The target is shikimate kinase from Flavobacteriaceae: MKIFLCGYMGSGKSVVAKRLAEKLKFPLIDIDDQIALIEHKSIPEIFKSRGELFFRKRENQVLQDVLEDPASLLISLGGGTPCYANNLEMILNGKDSVLIYLKASVGFLTNRLASEKDTRPLISHLKSDEDLEDFIRKHLFERSYYYNQAHWKIPVEGKDIDSIVDEIIENLK

The starting binder is a nanobody, numbered sequentially: QLQLVESGGGLVQAGGSMRLSCAASRNDFILMMGWHRQAPGKQRELVAKIFLRLTSYADSVKGRFTISRDNTKNTVYLQMNSLKVEDTAVYYCAAHNTNIRKTYWGQGTQVTVSS

The two are predicted to dock like this:
Amino acid sequence: MKIFLCGYMGSGKSVVAKRLAEKLKFPLIDIDDQIALIEHKSIPEIFKSRGELFFRKRENQVLQDVLEDPASLLISLGGGTPCYANNLEMILNGKDSVLIYLKASVGFLTNRLASEKDTRPLISHLKSDEDLEDFIRKHLFERSYYYNQAHWKIPVEGKDIDSIVDEIIENLK
Amino acid sequence: QLQLVESGGGLVQAGGSMRLSCAASRNDFILMMGWHRQAPGKQRELVAKIFLRLTSYADSVKGRFTISRDNTKNTVYLQMNSLKVEDTAVYYCAAHNTNIRKTYWGQGTQVTVSS
Repeated sequence: MKIFLCGYMGSGKSVVAKRLAEKLKFPLIDIDDQIALIEHKSIPEIFKSRGELFFRKRENQVLQDVLEDPASLLISLGGGTPCYANNLEMILNGKDSVLIYLKASVGFLTNRLASEKDTRPLISHLKSDEDLEDFIRKHLFERSYYYNQAHWKIPVEGKDIDSIVDEIIENLK
Repeated sequence: QLQLVESGGGLVQAGGSMRLSCAASRNDFILMMGWHRQAPGKQRELVAKIFLRLTSYADSVKGRFTISRDNTKNTVYLQMNSLKVEDTAVYYCAAHNTNIRKTYWGQGTQVTVSS
């Protein structure tokens, strides 16, 4: 069984992934961390030294290996992972594969990301909350075409992490 | 606590072969294992690694070294052929626990290639 999590930055995907993996006893693969580990470089360093096309090829290769492996795995996707190459198609058509979208509104994401702005390269240059919200609205709109194709969509607002994880586990039965 | 036990190092003539082994005390969530080396006065460098079925090699060892893994023994191997004096280094085993995002290191084994 392969369980893939996608969602926009600020949706809580990483925390949900960690908790879900603990309960399922699955190995947890974060795609970005795995690429960084393979390349011995941070994600920004990979983009600077090798370029985006190289990163996306590695991302696609890791997905192929995950889908071909017989073990049960939980995979936390990067925010852009579903949007490139044939990644989404491979995940949706994978044997015993489920893609779960952790969904949150622009307002919720803006509010959460405002306090994290300086630590996130994509938004660190945005000066006002209005500029942040406009960026998130446009960027999420572009990505939501891919996220909304997930087998399953879970709204995360108003739920604690354990509630989200228990909902996932119940629906896997 | 994950522990890594390296074996197989020693002295070998240039052009010879040697096989390193590294046994992990556990394999829970260990999807990546590998070998690094550190020559005197140099930085530690990647030699080879294995993630699931994907292998990767440093350019300096491609075609001469082969990494493999036996999951039933929790063991990773490095087969080193056509050894050169430049391959002389301390070789370190590495294993990465994907769930806690921690890399474990062995104590290292000396490989000395004499001319």

All structures, gains and losses described here are computational estimates, not measurements.

## Mutant 1

Q: Binder Arg53 forms a salt bridge with target Glu68, while binder Ser56 has no lasting contact. True or false: with Arg53 to Lys and Ser56 to Asn, predicted binding no longer matches that of the starting design, our first reference.

A: False in the sense of a loss; predicted binding improves. Lys53 keeps the salt bridge and rests against target Asp65, Asn56 hydrogen-bonds to the backbone of target Ile38, and binder Leu54 gains target Val62. The added hydrogen bond may explain the gain, though neither edit is tested alone. Both enter the reference.

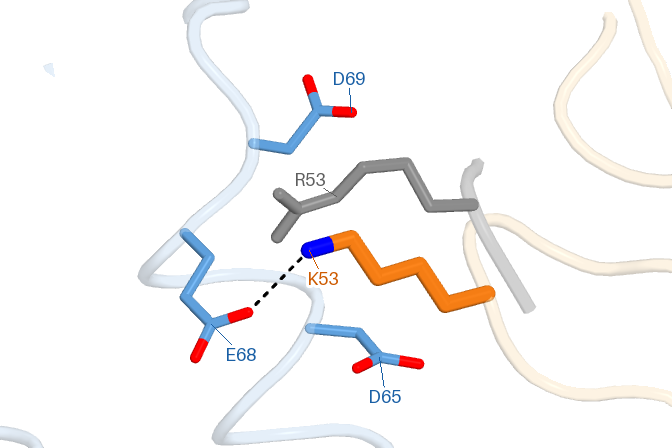
Arg53 to Lys beside target Asp65, Glu68 and Asp69, with the old side chain gray, the new one orange and target residues blue. In every panel, a dashed line is a polar contact in that particular model; only those that persist from model to model count as bonds in the text.

## Mutant 2

Q: Binder Phe29 lies against target Lys25, Phe26 and Pro27; binder Asn99 hydrogen-bonds to the target backbone at Phe26 and Leu28. Do Phe29 to Ile and Asn99 to Pro hurt or help predicted binding?

A: They hurt badly, leaving no reliable model of the complex. Proline cannot donate hydrogen bonds and constrains the loop, making it a plausible cause.

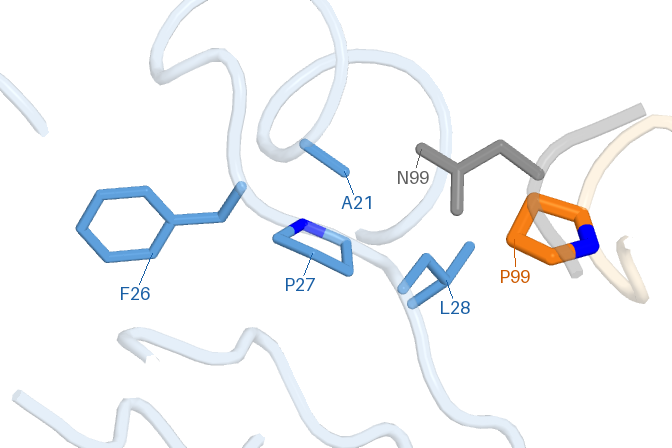
Asn99 to Pro near target Phe26, Pro27 and Leu28.

## Mutant 3

Q: Binder Met32 touches target Leu37 and Ile38, and binder His96 also meets Leu37. True or false: Met32 to Phe with His96 to Tyr would outperform the reference in modelled binding.

A: False, it is predicted to underperform by far, and its placement is uncertain. Two larger rings may crowd the same patch, although one edit alone could be responsible.

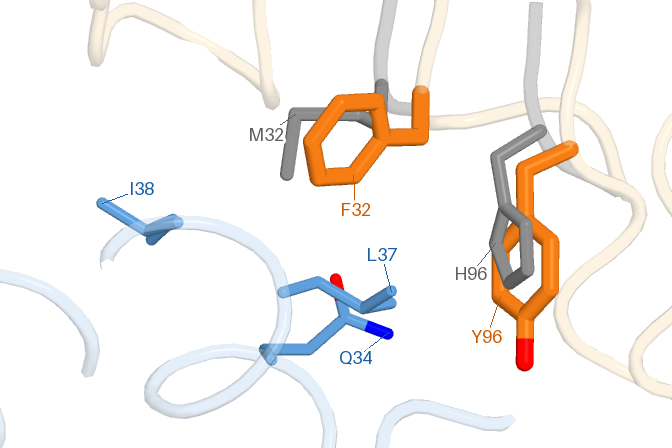
Met32 to Phe and His96 to Tyr near target Gln34, Leu37 and Ile38.

## Mutant 4

Q: Binder Phe29 covers target Lys25 through Pro27; binder Thr98 touches target Pro27 and hydrogen-bonds to the Leu28 backbone. Categorise Phe29 to Ala with Thr98 to Asn: affinity-enhancing, affinity-reducing or affinity-neutral in the prediction?

A: Affinity-enhancing, as computed. Ala29 retains only target Pro27, Asn98 keeps the backbone bond and adds one to target Gln34, and binder Leu31 reaches target Leu73. An amide serving two partners and less bulk at 29 may together allow a closer fit. Both edits join the reference.

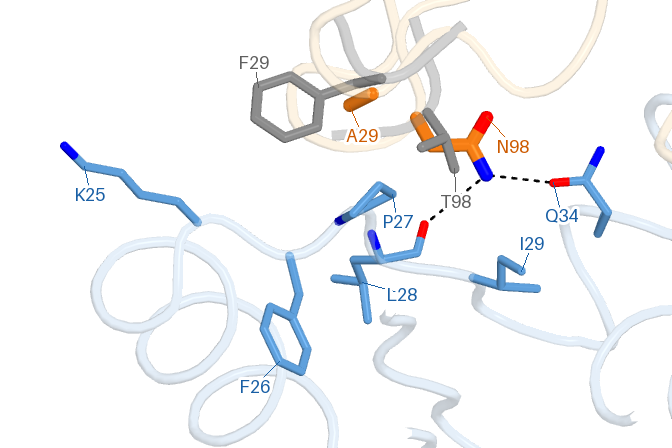
Thr98 to Asn and Phe29 to Ala near target Pro27, Leu28 and Gln34.

## Mutant 5

Q: Binder Phe51 sits against target Ile29, Gln34 and Val62; binder Asn99 bonds to the target backbone. True or false: Phe51 to Tyr with Asn99 to Tyr would boost predicted affinity.

A: False; predicted affinity falls sharply, and no dependable arrangement emerges. A hydroxyl at 51 may be costly to bury, and a ring at 99 probably cannot reproduce the amide's bonds.

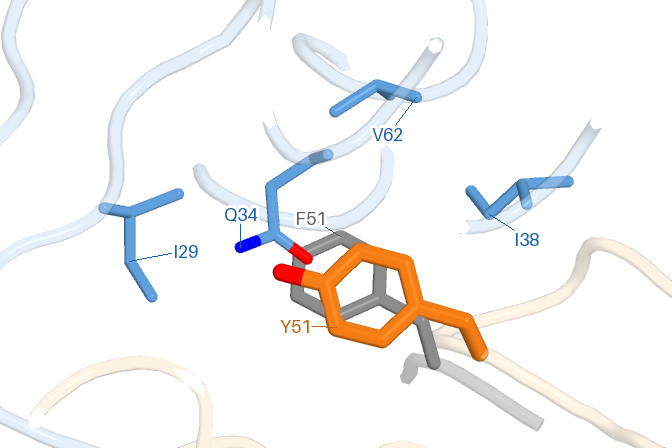
Phe51 to Tyr among target Ile29, Gln34, Ile38 and Val62.

## Mutant 6

Q: Binder Phe51 occupies that same patch, and binder Leu54 contacts target Arg58, Gln61 and Val62. With Phe51 to Tyr and Leu54 to Asn, is the binder expected to bind less well than the reference?

A: Yes, far less well in the model, with no trustworthy contacts. Both edits add polar groups where hydrophobic side chains cover target Val62, which may weaken packing.

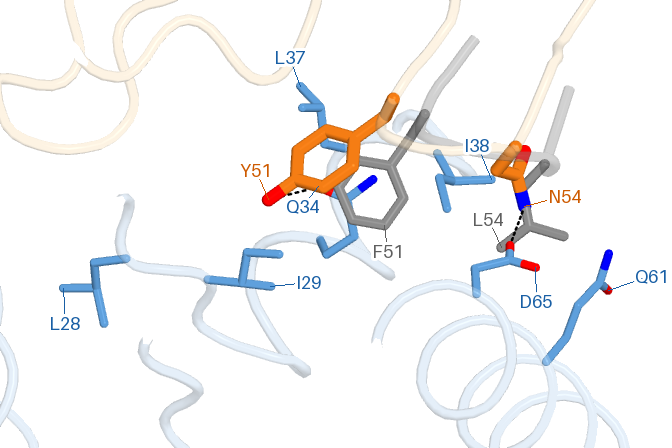
Phe51 to Tyr and Leu54 to Asn near target Ile29, Gln34 and Gln61.

## Mutant 7

Q: Binder Leu31 touches target Pro27, Ile29 and Leu73; binder Asn98 links target Leu28 and Gln34. True or false: with Leu31 to Val and Asn98 to His, the modelled binder no longer binds as well as the reference.

A: True, predicted binding is much weaker, and the binder's position is unresolved. Valine may be too short, and histidine may misalign the hydrogen bonds.

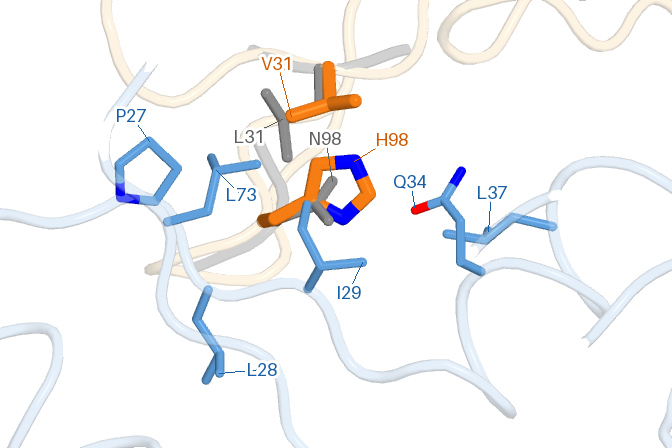
Asn98 to His and Leu31 to Val near target Leu28, Gln34 and Leu73.

## Mutant 8

Q: Binder Met32 meets target Leu37 and Ile38; binder Arg101 forms a salt bridge with target Asp33. Say whether Met32 to Phe with Arg101 to Lys hurts or helps computed binding.

A: It hurts greatly, yielding no credible complex. Lysine preserves the charge, and Phe32 also appears in mutant 3, so suspicion falls on the rigid ring, without proof.

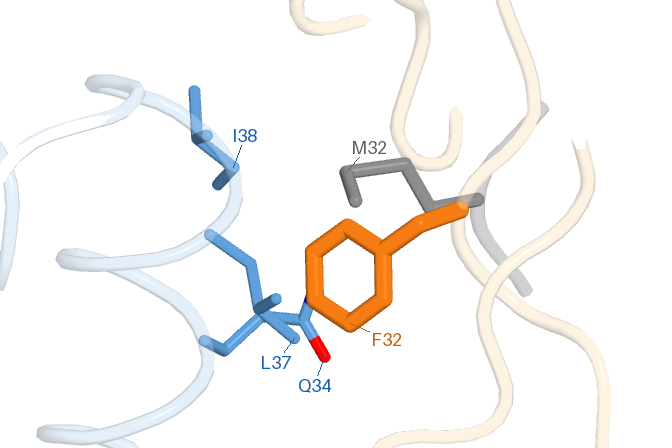
Met32 to Phe, laid onto the reference pose, near target Gln34, Leu37 and Ile38.

## Mutant 9

Q: Binder Phe51 contacts target Ile29, Gln34 and Val62; binder Lys53 pairs with target Glu68. True or false: Phe51 to Thr with Lys53 to His would outperform the reference in predicted binding.

A: False, it is expected to fall far behind, with no settled orientation. Threonine probably leaves a gap, while mostly uncharged histidine makes a poor salt-bridge partner.

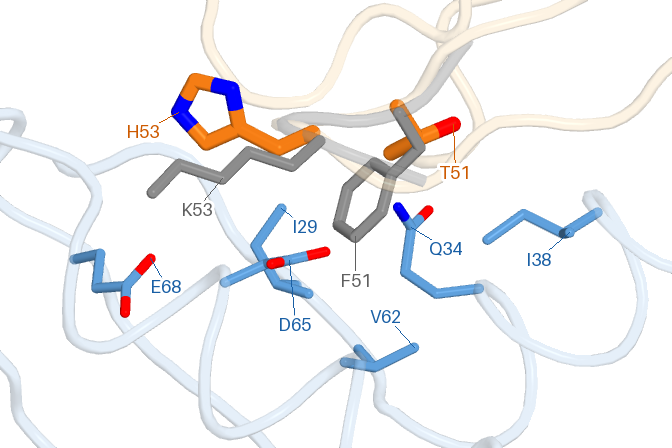
Phe51 to Thr and Lys53 to His near target Ile29, Val62 and Glu68.

## Mutant 10

Q: Binder Phe51 and Leu54 both lean on target Val62. Categorise the predicted effect of Phe51 to Arg with Leu54 to Trp: affinity-enhancing, affinity-reducing or affinity-neutral?

A: Strongly affinity-reducing in the model, which cannot place the binder reliably. Arginine may bury a charge among hydrophobic residues, and tryptophan may be too bulky.

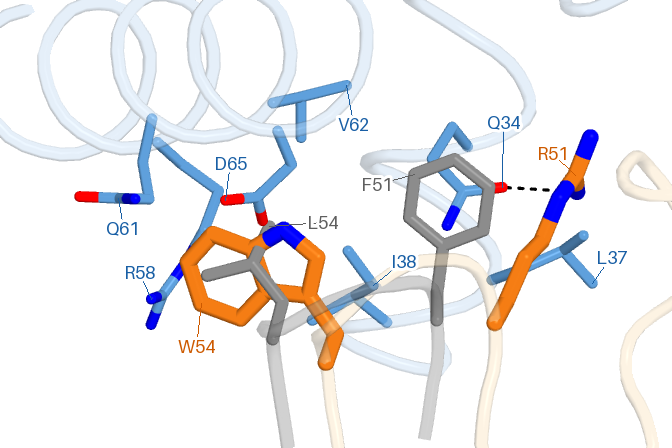
Leu54 to Trp and Phe51 to Arg near target Gln34, Gln61 and Val62.

## Mutant 11

Q: Binder Met32 rests on target Leu37 and Ile38, and binder Leu52 on target Asp65 and Val66. True or false: Met32 to Asp with Leu52 to Pro would boost computed affinity.

A: False; computed affinity drops steeply, and the new contacts are uncertain. Aspartate likely suits its nonpolar neighbours poorly, and proline may distort the binder's loop.

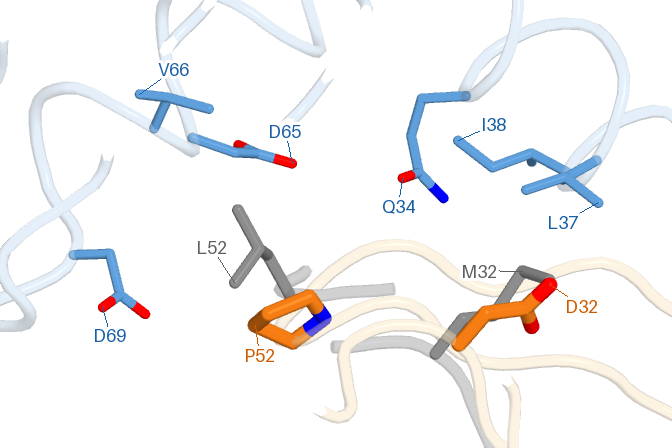
Leu52 to Pro and Met32 to Asp, laid onto the reference pose, near target Leu37, Ile38 and Val66.

## Mutant 12

Q: Binder Leu52 touches target Asp65 and Val66; binder Asn98 bonds to target Leu28 and Gln34. Does Leu52 to Asn with Asn98 to Asp give weaker predicted binding than the reference?

A: Yes, much weaker, without a convincing docked structure. Aspartate's side chain cannot donate hydrogen bonds, and asparagine at 52 offers less hydrophobic surface; either could matter.

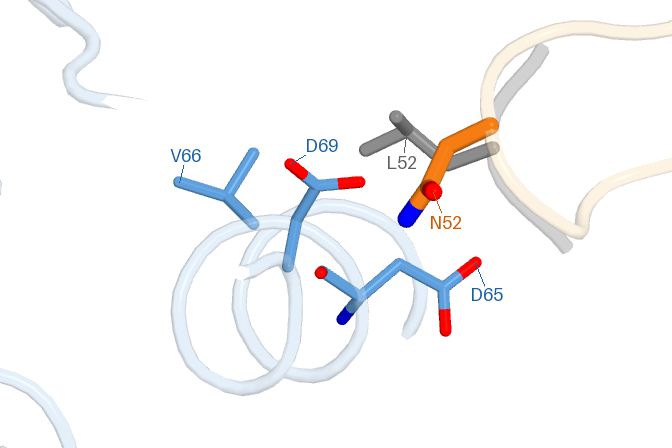
Leu52 to Asn, laid onto the reference pose, near target Asp65, Val66 and Asp69.

## Mutant 13

Q: Binder Leu31 nestles among target Pro27, Ile29 and Leu73; binder Asn99 bonds to the nearby target backbone. True or false: with Leu31 to Phe and Asn99 to Trp, modelled binding is no longer as good as the reference's.

A: True, it is modelled as far poorer, with no clear binding geometry. The larger rings may push the binder away from the target backbone.

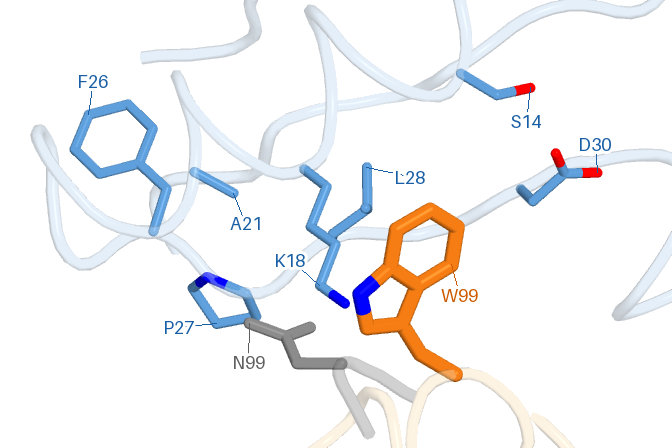
Asn99 to Trp near target Ala21, Phe26 and Leu28.

## Mutant 14

Q: Binder Met32 contacts target Leu37 and Ile38; binder Asn98 bridges target Leu28 and Gln34. Do Met32 to Glu and Asn98 to Thr hurt or help predicted binding?

A: They hurt severely, and the complex is poorly defined. Glutamate brings charge to a hydrophobic patch, and threonine probably forfeits the Gln34 bond.

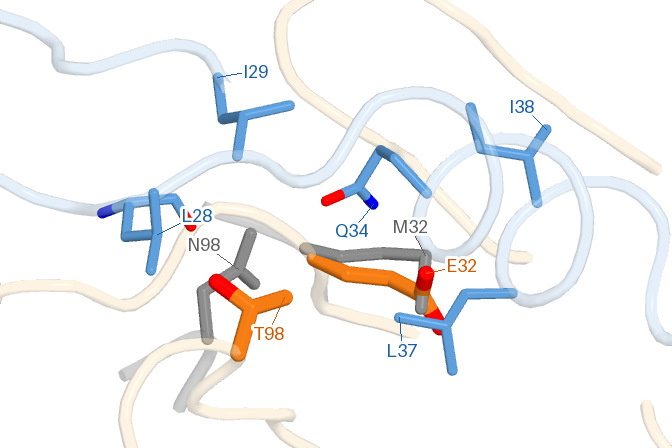
Asn98 to Thr and Met32 to Glu, laid onto the reference pose, near target Leu28, Gln34 and Leu37.

## Mutant 15

Q: Binder Ala29 touches target Pro27; binder Asn98 holds target Leu28 and Gln34. True or false: Ala29 to Gly with Asn98 to Thr would outperform the reference in computed binding.

A: False, it is predicted to underperform greatly. Gly29 only grazes Pro27, and Thr98 bonds to Leu28 but not Gln34. Binder Leu31 loses target Pro27 and Leu73, and binder Lys49 loses its packing against target His40. Small local losses thus seem to loosen the wider interface.

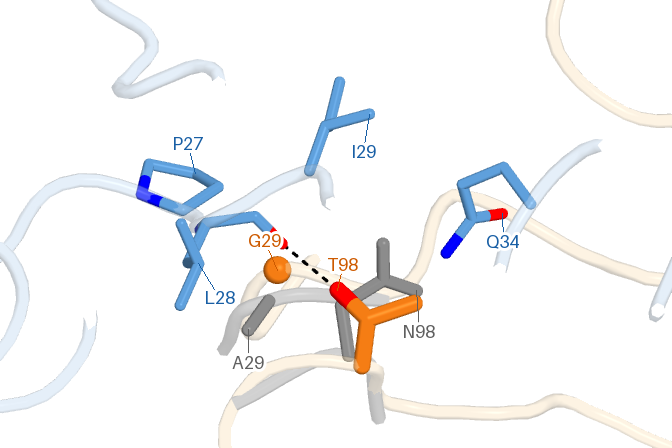
Asn98 to Thr and Ala29 to Gly near target Pro27, Leu28 and Gln34.

## Mutant 16

Q: Binder His96 lies on target Leu37; binder Asn98 bonds to target Leu28 and Gln34. Categorise His96 to Thr with Asn98 to Phe: is it predicted to enhance, reduce or preserve affinity?

A: Predicted affinity is greatly reduced, and no firm placement results. Phenylalanine's side chain cannot replace the hydrogen bonds, and threonine may fall short of Leu37.

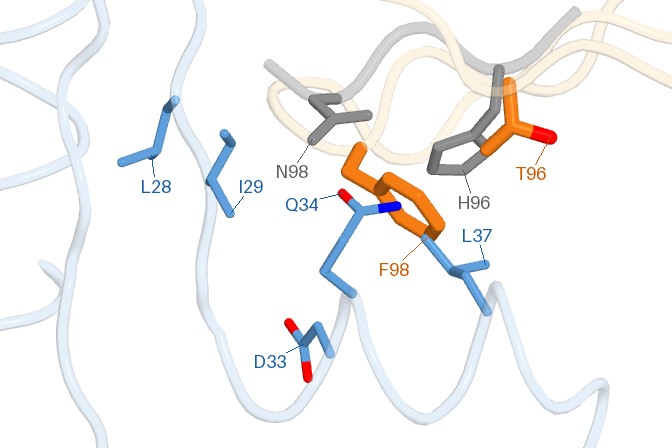
Asn98 to Phe and His96 to Thr, laid onto the reference pose, near target Leu28, Gln34 and Leu37.

## Mutant 17

Q: Binder Met32 touches target Leu37 and Ile38, and binder His96 shares Leu37. True or false: Met32 to Leu with His96 to Tyr would boost predicted affinity.

A: True, predicted affinity rises, and both edits are kept. Leu32 and Tyr96 each contact Leu37, while position 32 loses Ile38, so contacts alone do not explain the gain. Mutant 3 also carries Tyr96, suggesting that Phe32 is the problem there, though the backgrounds differ.

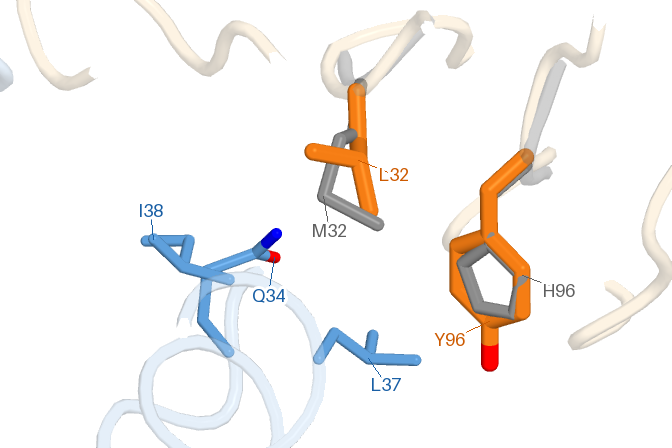
Met32 to Leu and His96 to Tyr near target Gln34, Leu37 and Ile38.

## What the predictions favor

Mutant 17 is the best overall, with far better predicted binding than the start: QLQLVESGGGLVQAGGSMRLSCAASRNDAILLMGWHRQAPGKQRELVAKIFLKLTNYADSVKGRFTISRDNTKNTVYLQMNSLKVEDTAVYYCAAYNNNIRKTYWGQGTQVTVSS

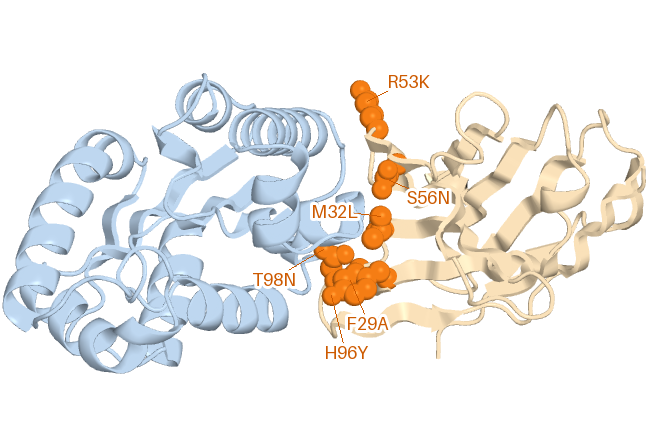
The final complex, with the target pale blue, the binder pale orange and side chains that differ from the start as orange spheres.

The design carries Ala29, Leu32, Lys53, Asn56, Tyr96 and Asn98. Because edits come in pairs, preferences at single positions remain inferences.

The predictions favor well-fitted hydrophobic contacts: a small binder Ala29 on target Pro27, binder Leu31 and Phe51 around target Ile29, binder Leu32 and Tyr96 on target Leu37, and binder Leu52 and Leu54 on target Val66 and Val62, respectively.

They also favor binder asparagines at 56, 98 and 99 that hydrogen-bond to the target backbone, with Asn98 additionally reaching target Gln34. Binder Lys49 bonds to target His40 and the Leu37 backbone, while the binder's positive Lys53 and Arg101 pair with target Glu68 and Asp33.

The predictions argue against phenylalanine or negative charge at binder position 32, polar replacements at 51, 52 and 54, resizing Leu31, glycine at 29, and giving up the amides at 98 and 99.